# Side-chain swaps in a minibinder against a Kurthia zopfii transposase

The starting design was an 86-residue minibinder that laid its second and third helices across the strands of its target, a Kurthia zopfii protein annotated as "transposase and inactivated derivatives".

Target sequence: MHCIFNLPENLNVEFFEGDLFVTPPKLQNCFCEGRLHMHEKRVQAIKHSYTFESGVVMIHLMIRTYRCSCCKHQFTCDGQLGVQKGTTQNFRQIAVDYAEATSLQKAALKFSTPKSTIWHWQKQLSFQ

Starting binder: NALGLSAANDEPVSDEDFRRLQRLYRRLRRRLRRARRRGDDPREIARMEIIAEHARWVIVQRRRGRRVGRVGRAVIAAMESILAAQ

Backbone model:
């Protein structure tokens, strides 16, 4: 499952008909060794991949915000998927690869994403 | 659906779907408790736990009047699939 969808192996993943349910592992300790307490959690739907059968594959990502009881820092764990404006880095890379193999117009249609957005991603990724 | 999959752009969970969601969630929790007691396959237990956590979050949001229909329908389908598999 993880390999097919290019997901880090440490994520808890389940797949149903074009939807991935993704839960990062729960954190217990801060890097300062203080105990973490979960402050908030939410589920966000994020574009992640594409299959012929389902089209755009969404993830329902469990995003948890923790607070350290010791150092009082608050931080959010989102699975290191490069989430940006409702997309993962994997989704942006797939869309750019397709645009480069075909055209911006064809990629925009396939991934339901404006051409200008894919063009901006193409520029971002070229600086890696 | 555009990139803006925020609560503002989502549908509410209907009364019918909410009753179904709550019923499936209770059944899933019961199966999960039994699976833990029996020491069933850890992978199957983890699978149920992922979906149960999402289902609980949807139930809480719906009670708060939040529009989470997309996730709600996906969670219903996932629970139906899990419960039918046994």
């Amino acid at each position: 499952m993880h390999c097919i969808f290019n997901l880090p192996e440490n994520l808890n993943v389940e797949f149903f008909e074009g939807d991935l349910f993704v839960t990062p592992p729960k954190l217990q300790n801060c890097f300062c060794e203080g105990r973490l307490h979960m402050h908030e959690k939410r589920v966000q739907a994020i574009k992640h991949s594409y299959t012929f059968e389902s089209g755009v594959v969404m993830i329902h990502l469990m995003i948890r915000t923790y607070r350290c009881s010791c150092c009082k820092h608050q931080f959010t764990c989102d699975g290191q998927l490069g989430v940006q404006k409702g997309t993962t880095q994997n989704f942006r890379q797939i869309a750019v690869d397709y645009a480069e193999a075909t055209s911006l117009q064809k990629a925009a249609l396939k991934f339901s994403t404006p051409k200008s957005t894919i063009w901006h991603w193409q520029k971002q990724l070229s600086f890696q | 659906n555009a990139l803006g999959l925020s609560a503002a752009n989502d549908e509410p969970v209907s009364d019918e779907d909410f009753r179904r969601l709550q019923r499936l969630y209770r059944r899933l929790r019961r199966r999960l408790r039994r699976a833990r007691r029996r020491g069933d396959d850890p992978r199957e237990i983890a699978r149920m736990e992922i979906i149960a956590e999402h289902a609980r979050w949807v139930i809480v949001q719906r009670r708060r009047g939040r529009r989470v229909g997309r996730v709600g329908r996906a969670v219903i389908a996932a629970m139906e699939s899990i419960l039918a598999a046994q």

On helix 2, the binder's I50, I51, H54 and W57 covered a largely nonpolar patch that included target F16, F21, V43 and M62, flanked by salt bridges from binder R47 and E53. Helix 3 met the same patch through V71, A74, V75, A78, S81 and I82.

All structures and outcomes here were predicted by a model, with no experimental check. Each design was compared with the parent, meaning the best design up to that point.

## H54K

Binder H54 sat among target F21, V43, H60 and M62 and hydrogen-bonded to the backbone of H60. Lysine here was predicted to weaken binding sharply. The model could no longer place the binder reliably, probably because a flexible, charged chain is a poor substitute for a ring in such greasy surroundings.

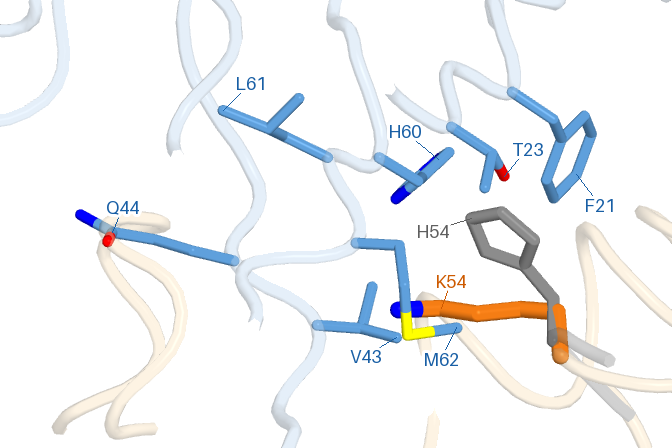
H54K laid onto the parent's pose, with the old side chain in gray, the new one in orange and target residues, including F21, V43, H60 and M62, in blue. The close-ups each come from a single predicted structure, whose polar contacts are dashed; the description keeps to bonds found in a majority of the models.

## N1S

The binder's first residue, a loop asparagine, had no lasting contact with the target. With serine, the prediction was essentially unchanged. Serine found no partner either, and N1 stayed.

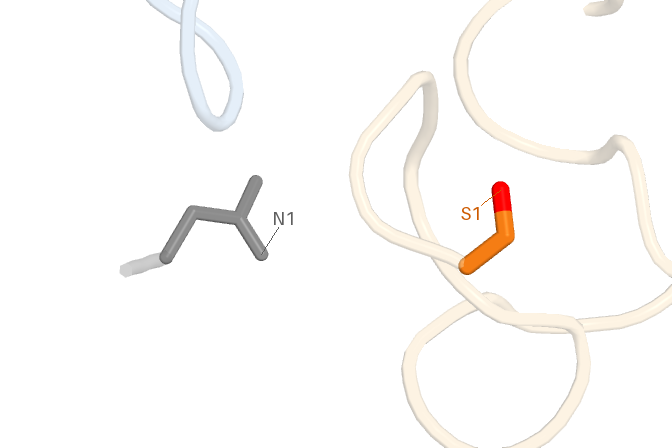
N1S, with the old binder laid onto the new pose and no target residue near enough to draw.

## R47F

R47 on binder helix 2 lay against target E14 and F16 and formed a salt bridge with E14. The phenylalanine design came out far behind in the prediction, with no dependable pose. A ring might have suited F16, but it could not pair with the glutamate, which was likely the greater need.

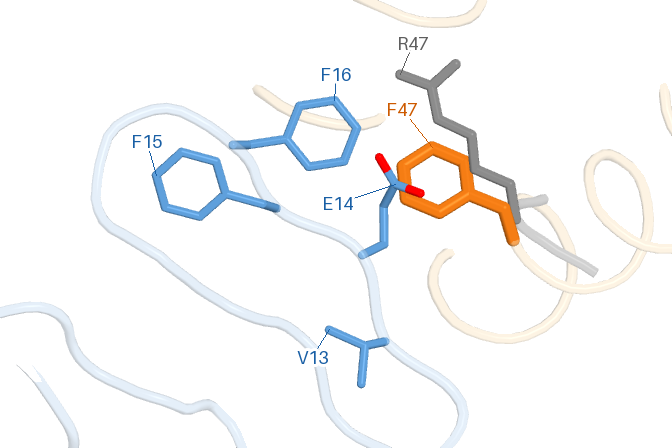
R47F laid onto the parent's pose, near target E14 and F16.

## A77R

A77 on binder helix 3 made no consistent contact with the target. Swapping it for arginine was predicted to strengthen binding. R77 formed a salt bridge with target D19, a charge presumably beyond alanine's reach. Binder I50 lost touch with target F21, and binder H54 stopped leaning on target H60, but the new pair apparently outweighed that. This design became the parent.

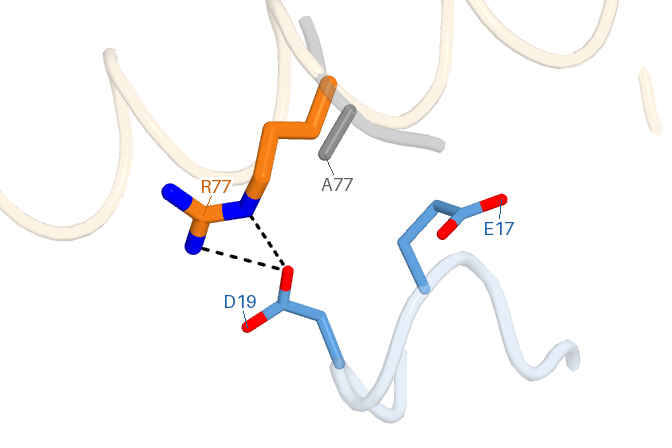
A77R beside target E17 and D19.

## L3N

L3, in the binder's opening loop, rested on target T87. Asparagine left the prediction about level. The contact disappeared, which suggests it had contributed little, and the parent kept L3.

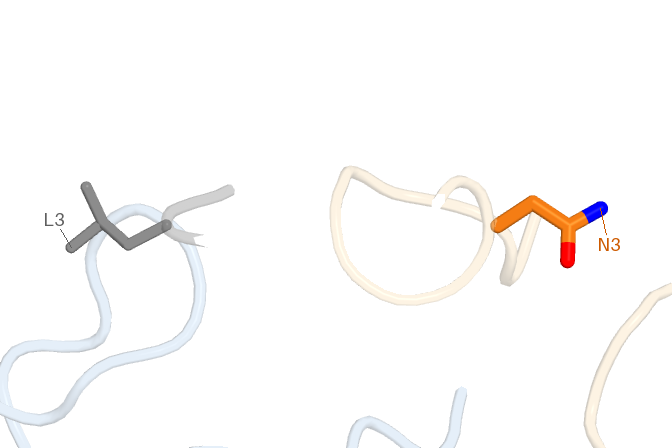
L3N, with the old binder laid onto the new pose and no target residue close enough to show.

## V71A

Binder V71 on helix 3 touched target V43. Trimming it to alanine was predicted to weaken binding. A71 only grazed target H60, and a new hydrogen bond from binder H54 to target T23 did not compensate. A lone methyl group probably left this spot underfilled.

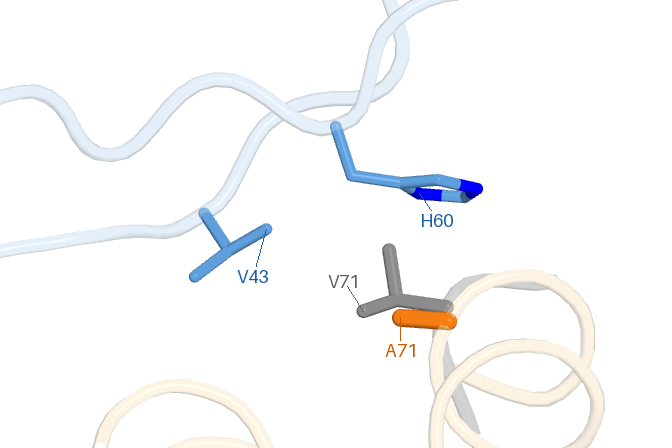
V71A with target V43 and H60.

## R70W

Binder R70, also on helix 3, just brushed target H60. The tryptophan design fell behind the parent in the prediction. W70 did settle against H60, so the contacts do not explain the loss, and R70 stayed.

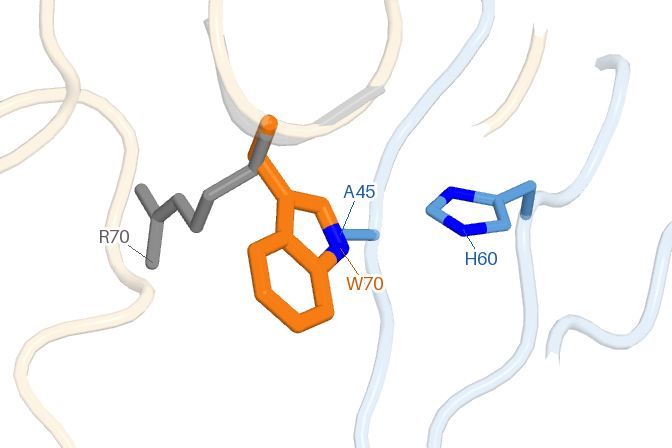
R70W next to target A45 and H60.

## A78L

Binder A78 was tucked against target F16 and F21. Leucine brought a large drop in predicted binding, and no convincing complex emerged. Its branched side chain may have been unable to fit between the helix and those rings.

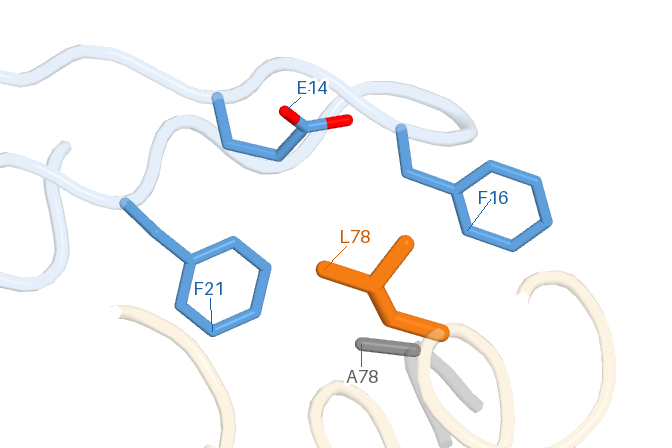
A78L with target E14, F16 and F21.

## H54F

In the parent, binder H54 still touched target F21, V43 and M62 and hydrogen-bonded to the H60 backbone. Phenylalanine came out ahead in the prediction. F54 gave up that bond but contacted F21, T23, V43, H60 and M62, while binder L5 picked up target G86. Together with the lysine result, this suggests that the site values a nonpolar ring more than a polar group. F54 joined R77 in the parent.

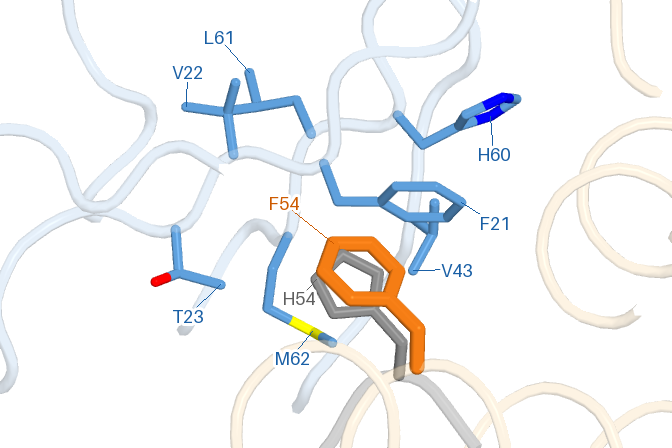
H54F among target F21, T23, V43, H60 and M62.

## A2N

A2 in the binder's opening loop had no regular partner on the target. Asparagine made no real difference to the prediction. It stayed unengaged too, and binder L5 lost its contact with target G86 at no evident cost. The swap was not kept.

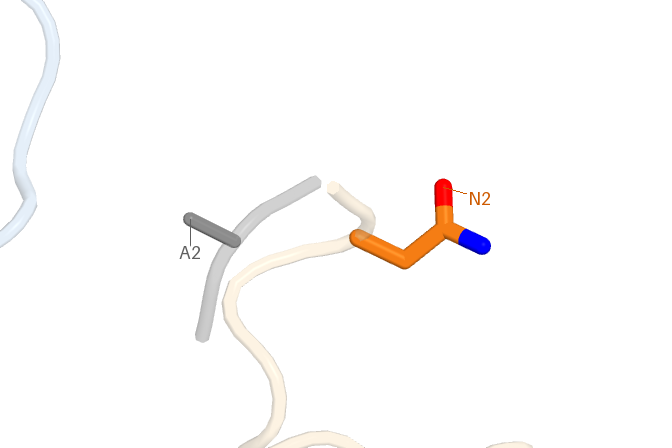
A2N, with no target residue within drawing range.

## F54W

Binder F54 was nestled among target F21, T23, V43, H60 and M62. Enlarging it to tryptophan was predicted to weaken binding. W54 kept most of those neighbors and hydrogen-bonded to T23, but the binder shifted. Binder R70 gained a salt bridge with target D19 and binder I50 reached T23, while binder R47, I51 and L5 came away from target F16, F21 and G86, respectively. The double ring was probably too big to fit without disturbing the rest of the interface, so F54 stayed.

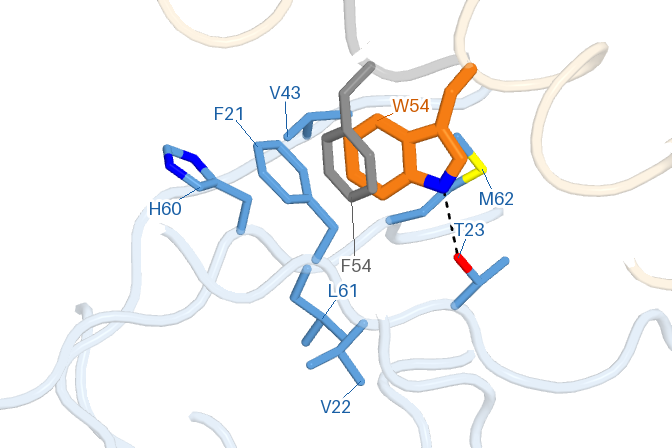
F54W surrounded by target F21, T23, V43, H60 and M62.

## V71T

In this parent, binder V71 leaned on target H60. Threonine moved the design ahead in the prediction. T71 kept that contact and added a hydrogen bond to H60. Threonine has nearly valine's shape, so it likely supplied a polar partner while still filling the space that alanine had left open. The parent now carried F54, T71 and R77.

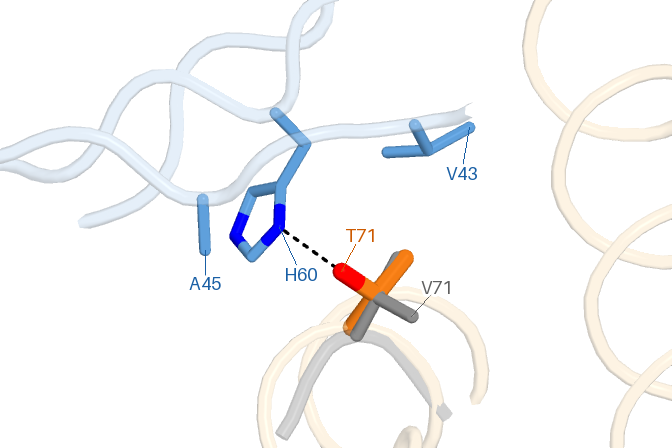
V71T near target V43, A45 and H60.

## A74V

Binder A74 sat close to target D19, F21 and H60. With valine, predicted binding weakened. V74 held D19 and F21 but lost H60, and the binder moved. New contacts, including a salt bridge from binder R70 to target D19, appeared as binder L5 let go of target K47, M58 and G86. The extra bulk probably pushed helix 3 out of its seat, and A74 was retained.

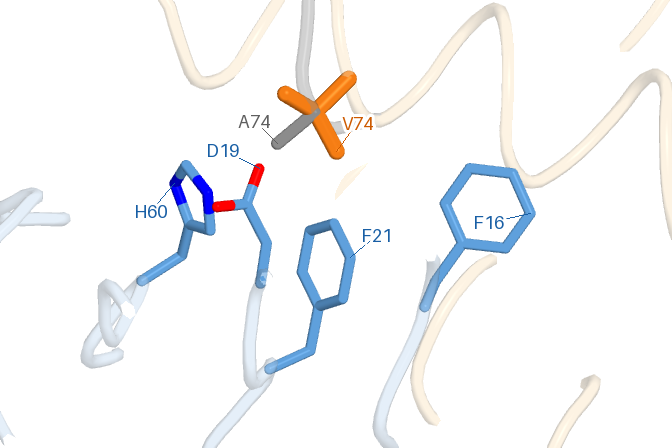
A74V with target F16, D19, F21 and H60.

## T71H

Binder T71 both touched and hydrogen-bonded to target H60. Histidine came out a long way behind in the prediction. H71 also hydrogen-bonded to H60 and spread onto target V43, Q44 and A45, while binder L5 lost target M58. The bond alone was evidently not enough. With alanine and histidine both falling short, the site seems to prefer something about the size of threonine.

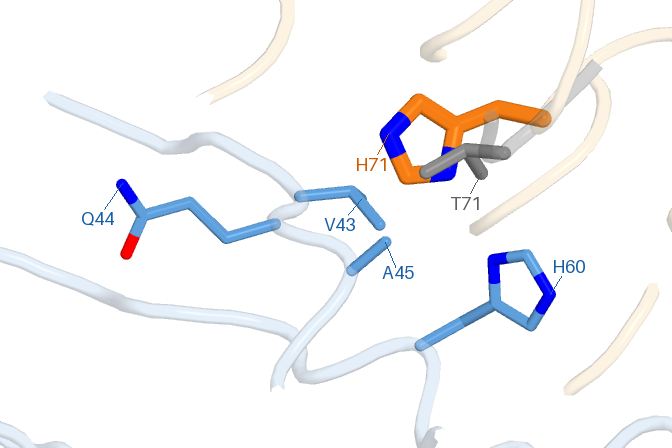
T71H against target V43, Q44, A45 and H60.

## E53H

E53 on binder helix 2 formed salt bridges with target K41 and R64 and lay against target M62. Histidine was predicted to weaken binding severely. The binder's placement became uncertain, most likely because a largely neutral ring could not replace a carboxylate next to those positive charges.

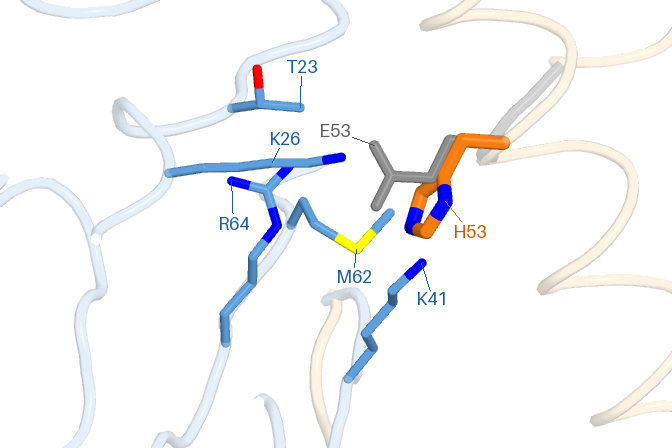
E53H laid onto the parent's pose, near target K41, M62 and R64.

## S81Q

S81, late in binder helix 3, touched target F16. Glutamine neither helped nor hurt the prediction appreciably. The longer side chain met the same ring and found nothing new, so the parent was unchanged.

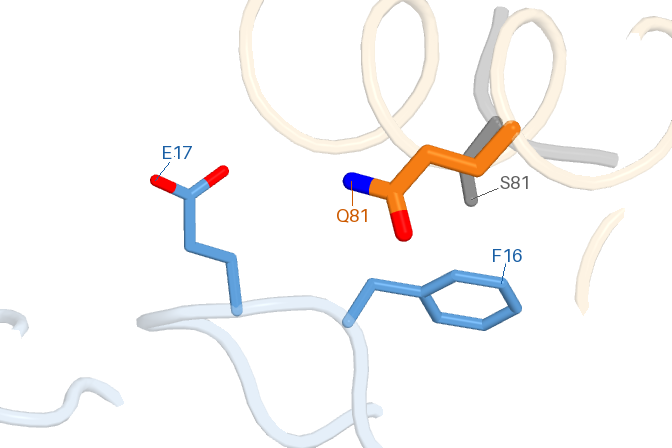
S81Q beside target F16 and E17.

## V75A

Binder V75 rested against target F21. The alanine design finished roughly even with the parent in the prediction. A75 only skimmed F21, but binder I51, F54, A74 and A78 may have covered that ring well enough. V75 stayed in place.

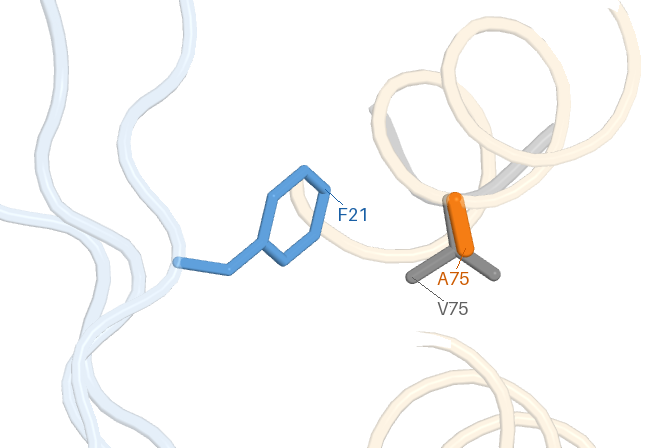
V75A with target F21.

## A78M

Binder A78 still faced target F16 and F21. Methionine left predicted binding about where it was. M78 kept both rings and reached target E14 and F15. Binder R77 gained contact with F16, but binder R47 and I51 lost theirs, and binder L5 lost target M58, so gains and losses may have canceled. Unbranched methionine can perhaps bend away where leucine could not, although leucine was tested in an earlier parent. The swap was not carried forward.

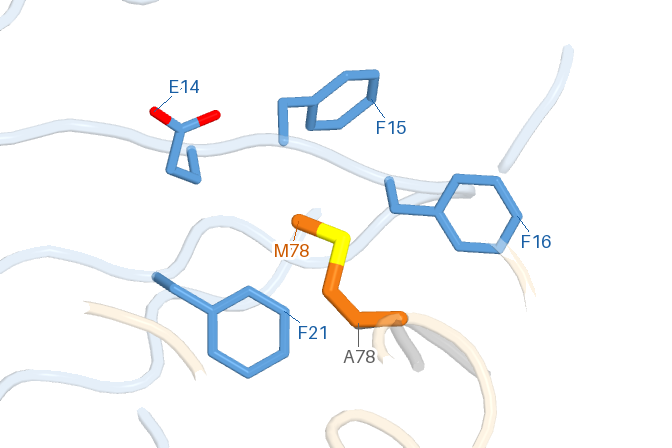
A78M among target E14, F15, F16 and F21.

## S81F

Binder S81 again started out touching target F16. With phenylalanine, the prediction hardly moved. F81 contacted the same residue, as glutamine had, suggesting a tolerant edge position with little to gain. Serine remained.

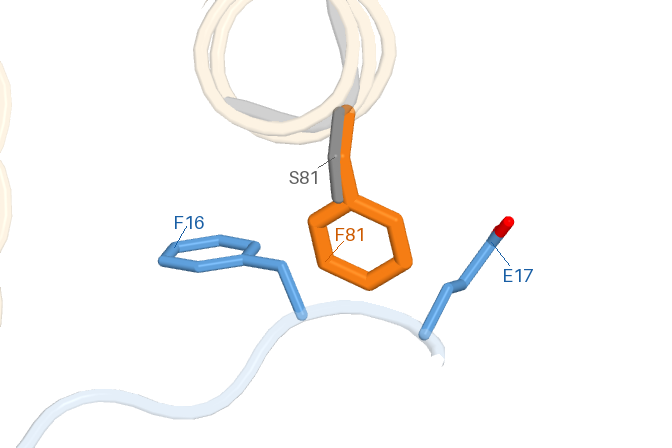
S81F next to target F16 and E17.

## What the predictions favor

The best design overall combined H54F, V71T and A77R, and came out far ahead of the start, with a confidently predicted interface.

Final binder: NALGLSAANDEPVSDEDFRRLQRLYRRLRRRLRRARRRGDDPREIARMEIIAEFARWVIVQRRRGRRVGRTGRAVIRAMESILAAQ

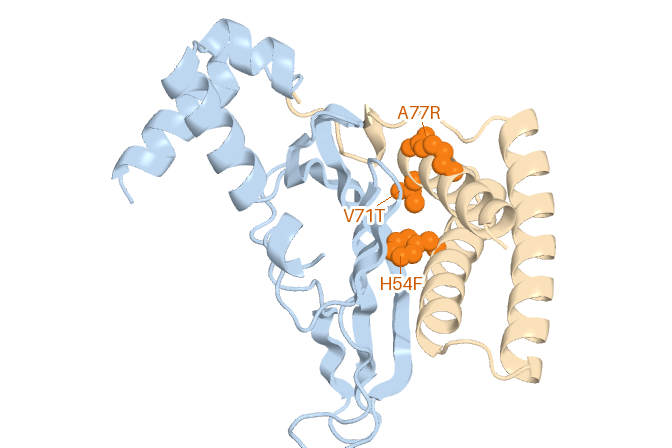
The whole final complex, with the target in pale blue, the binder in pale orange and the side chains that differ from the start as orange spheres.

At the center, the predictions favored a nonpolar ring at binder position 54, facing target F21, V43 and M62. Phenylalanine did best, while tryptophan and especially lysine were poor choices. Binder I51 and I82 also covered target F16, and binder W57 lay along target K41, R42 and V43, but those positions were never varied.

Around that center, the predictions favored complementary charges: binder R47 for target E14, binder E53 for target K41 and R64, and binder R77 for target D19. Replacing R47 or E53 with a ring was very costly.

Along binder helix 3, fit seemed to matter more than added contact. The predictions favored threonine at 71, hydrogen-bonded to target H60, and alanine at 74 and 78, though 78 tolerated methionine. The swaps to avoid there were tryptophan at 70, alanine or histidine at 71, valine at 74 and leucine at 78. Binder positions 1 to 3, 75 and 81 were indifferent to the swaps tried.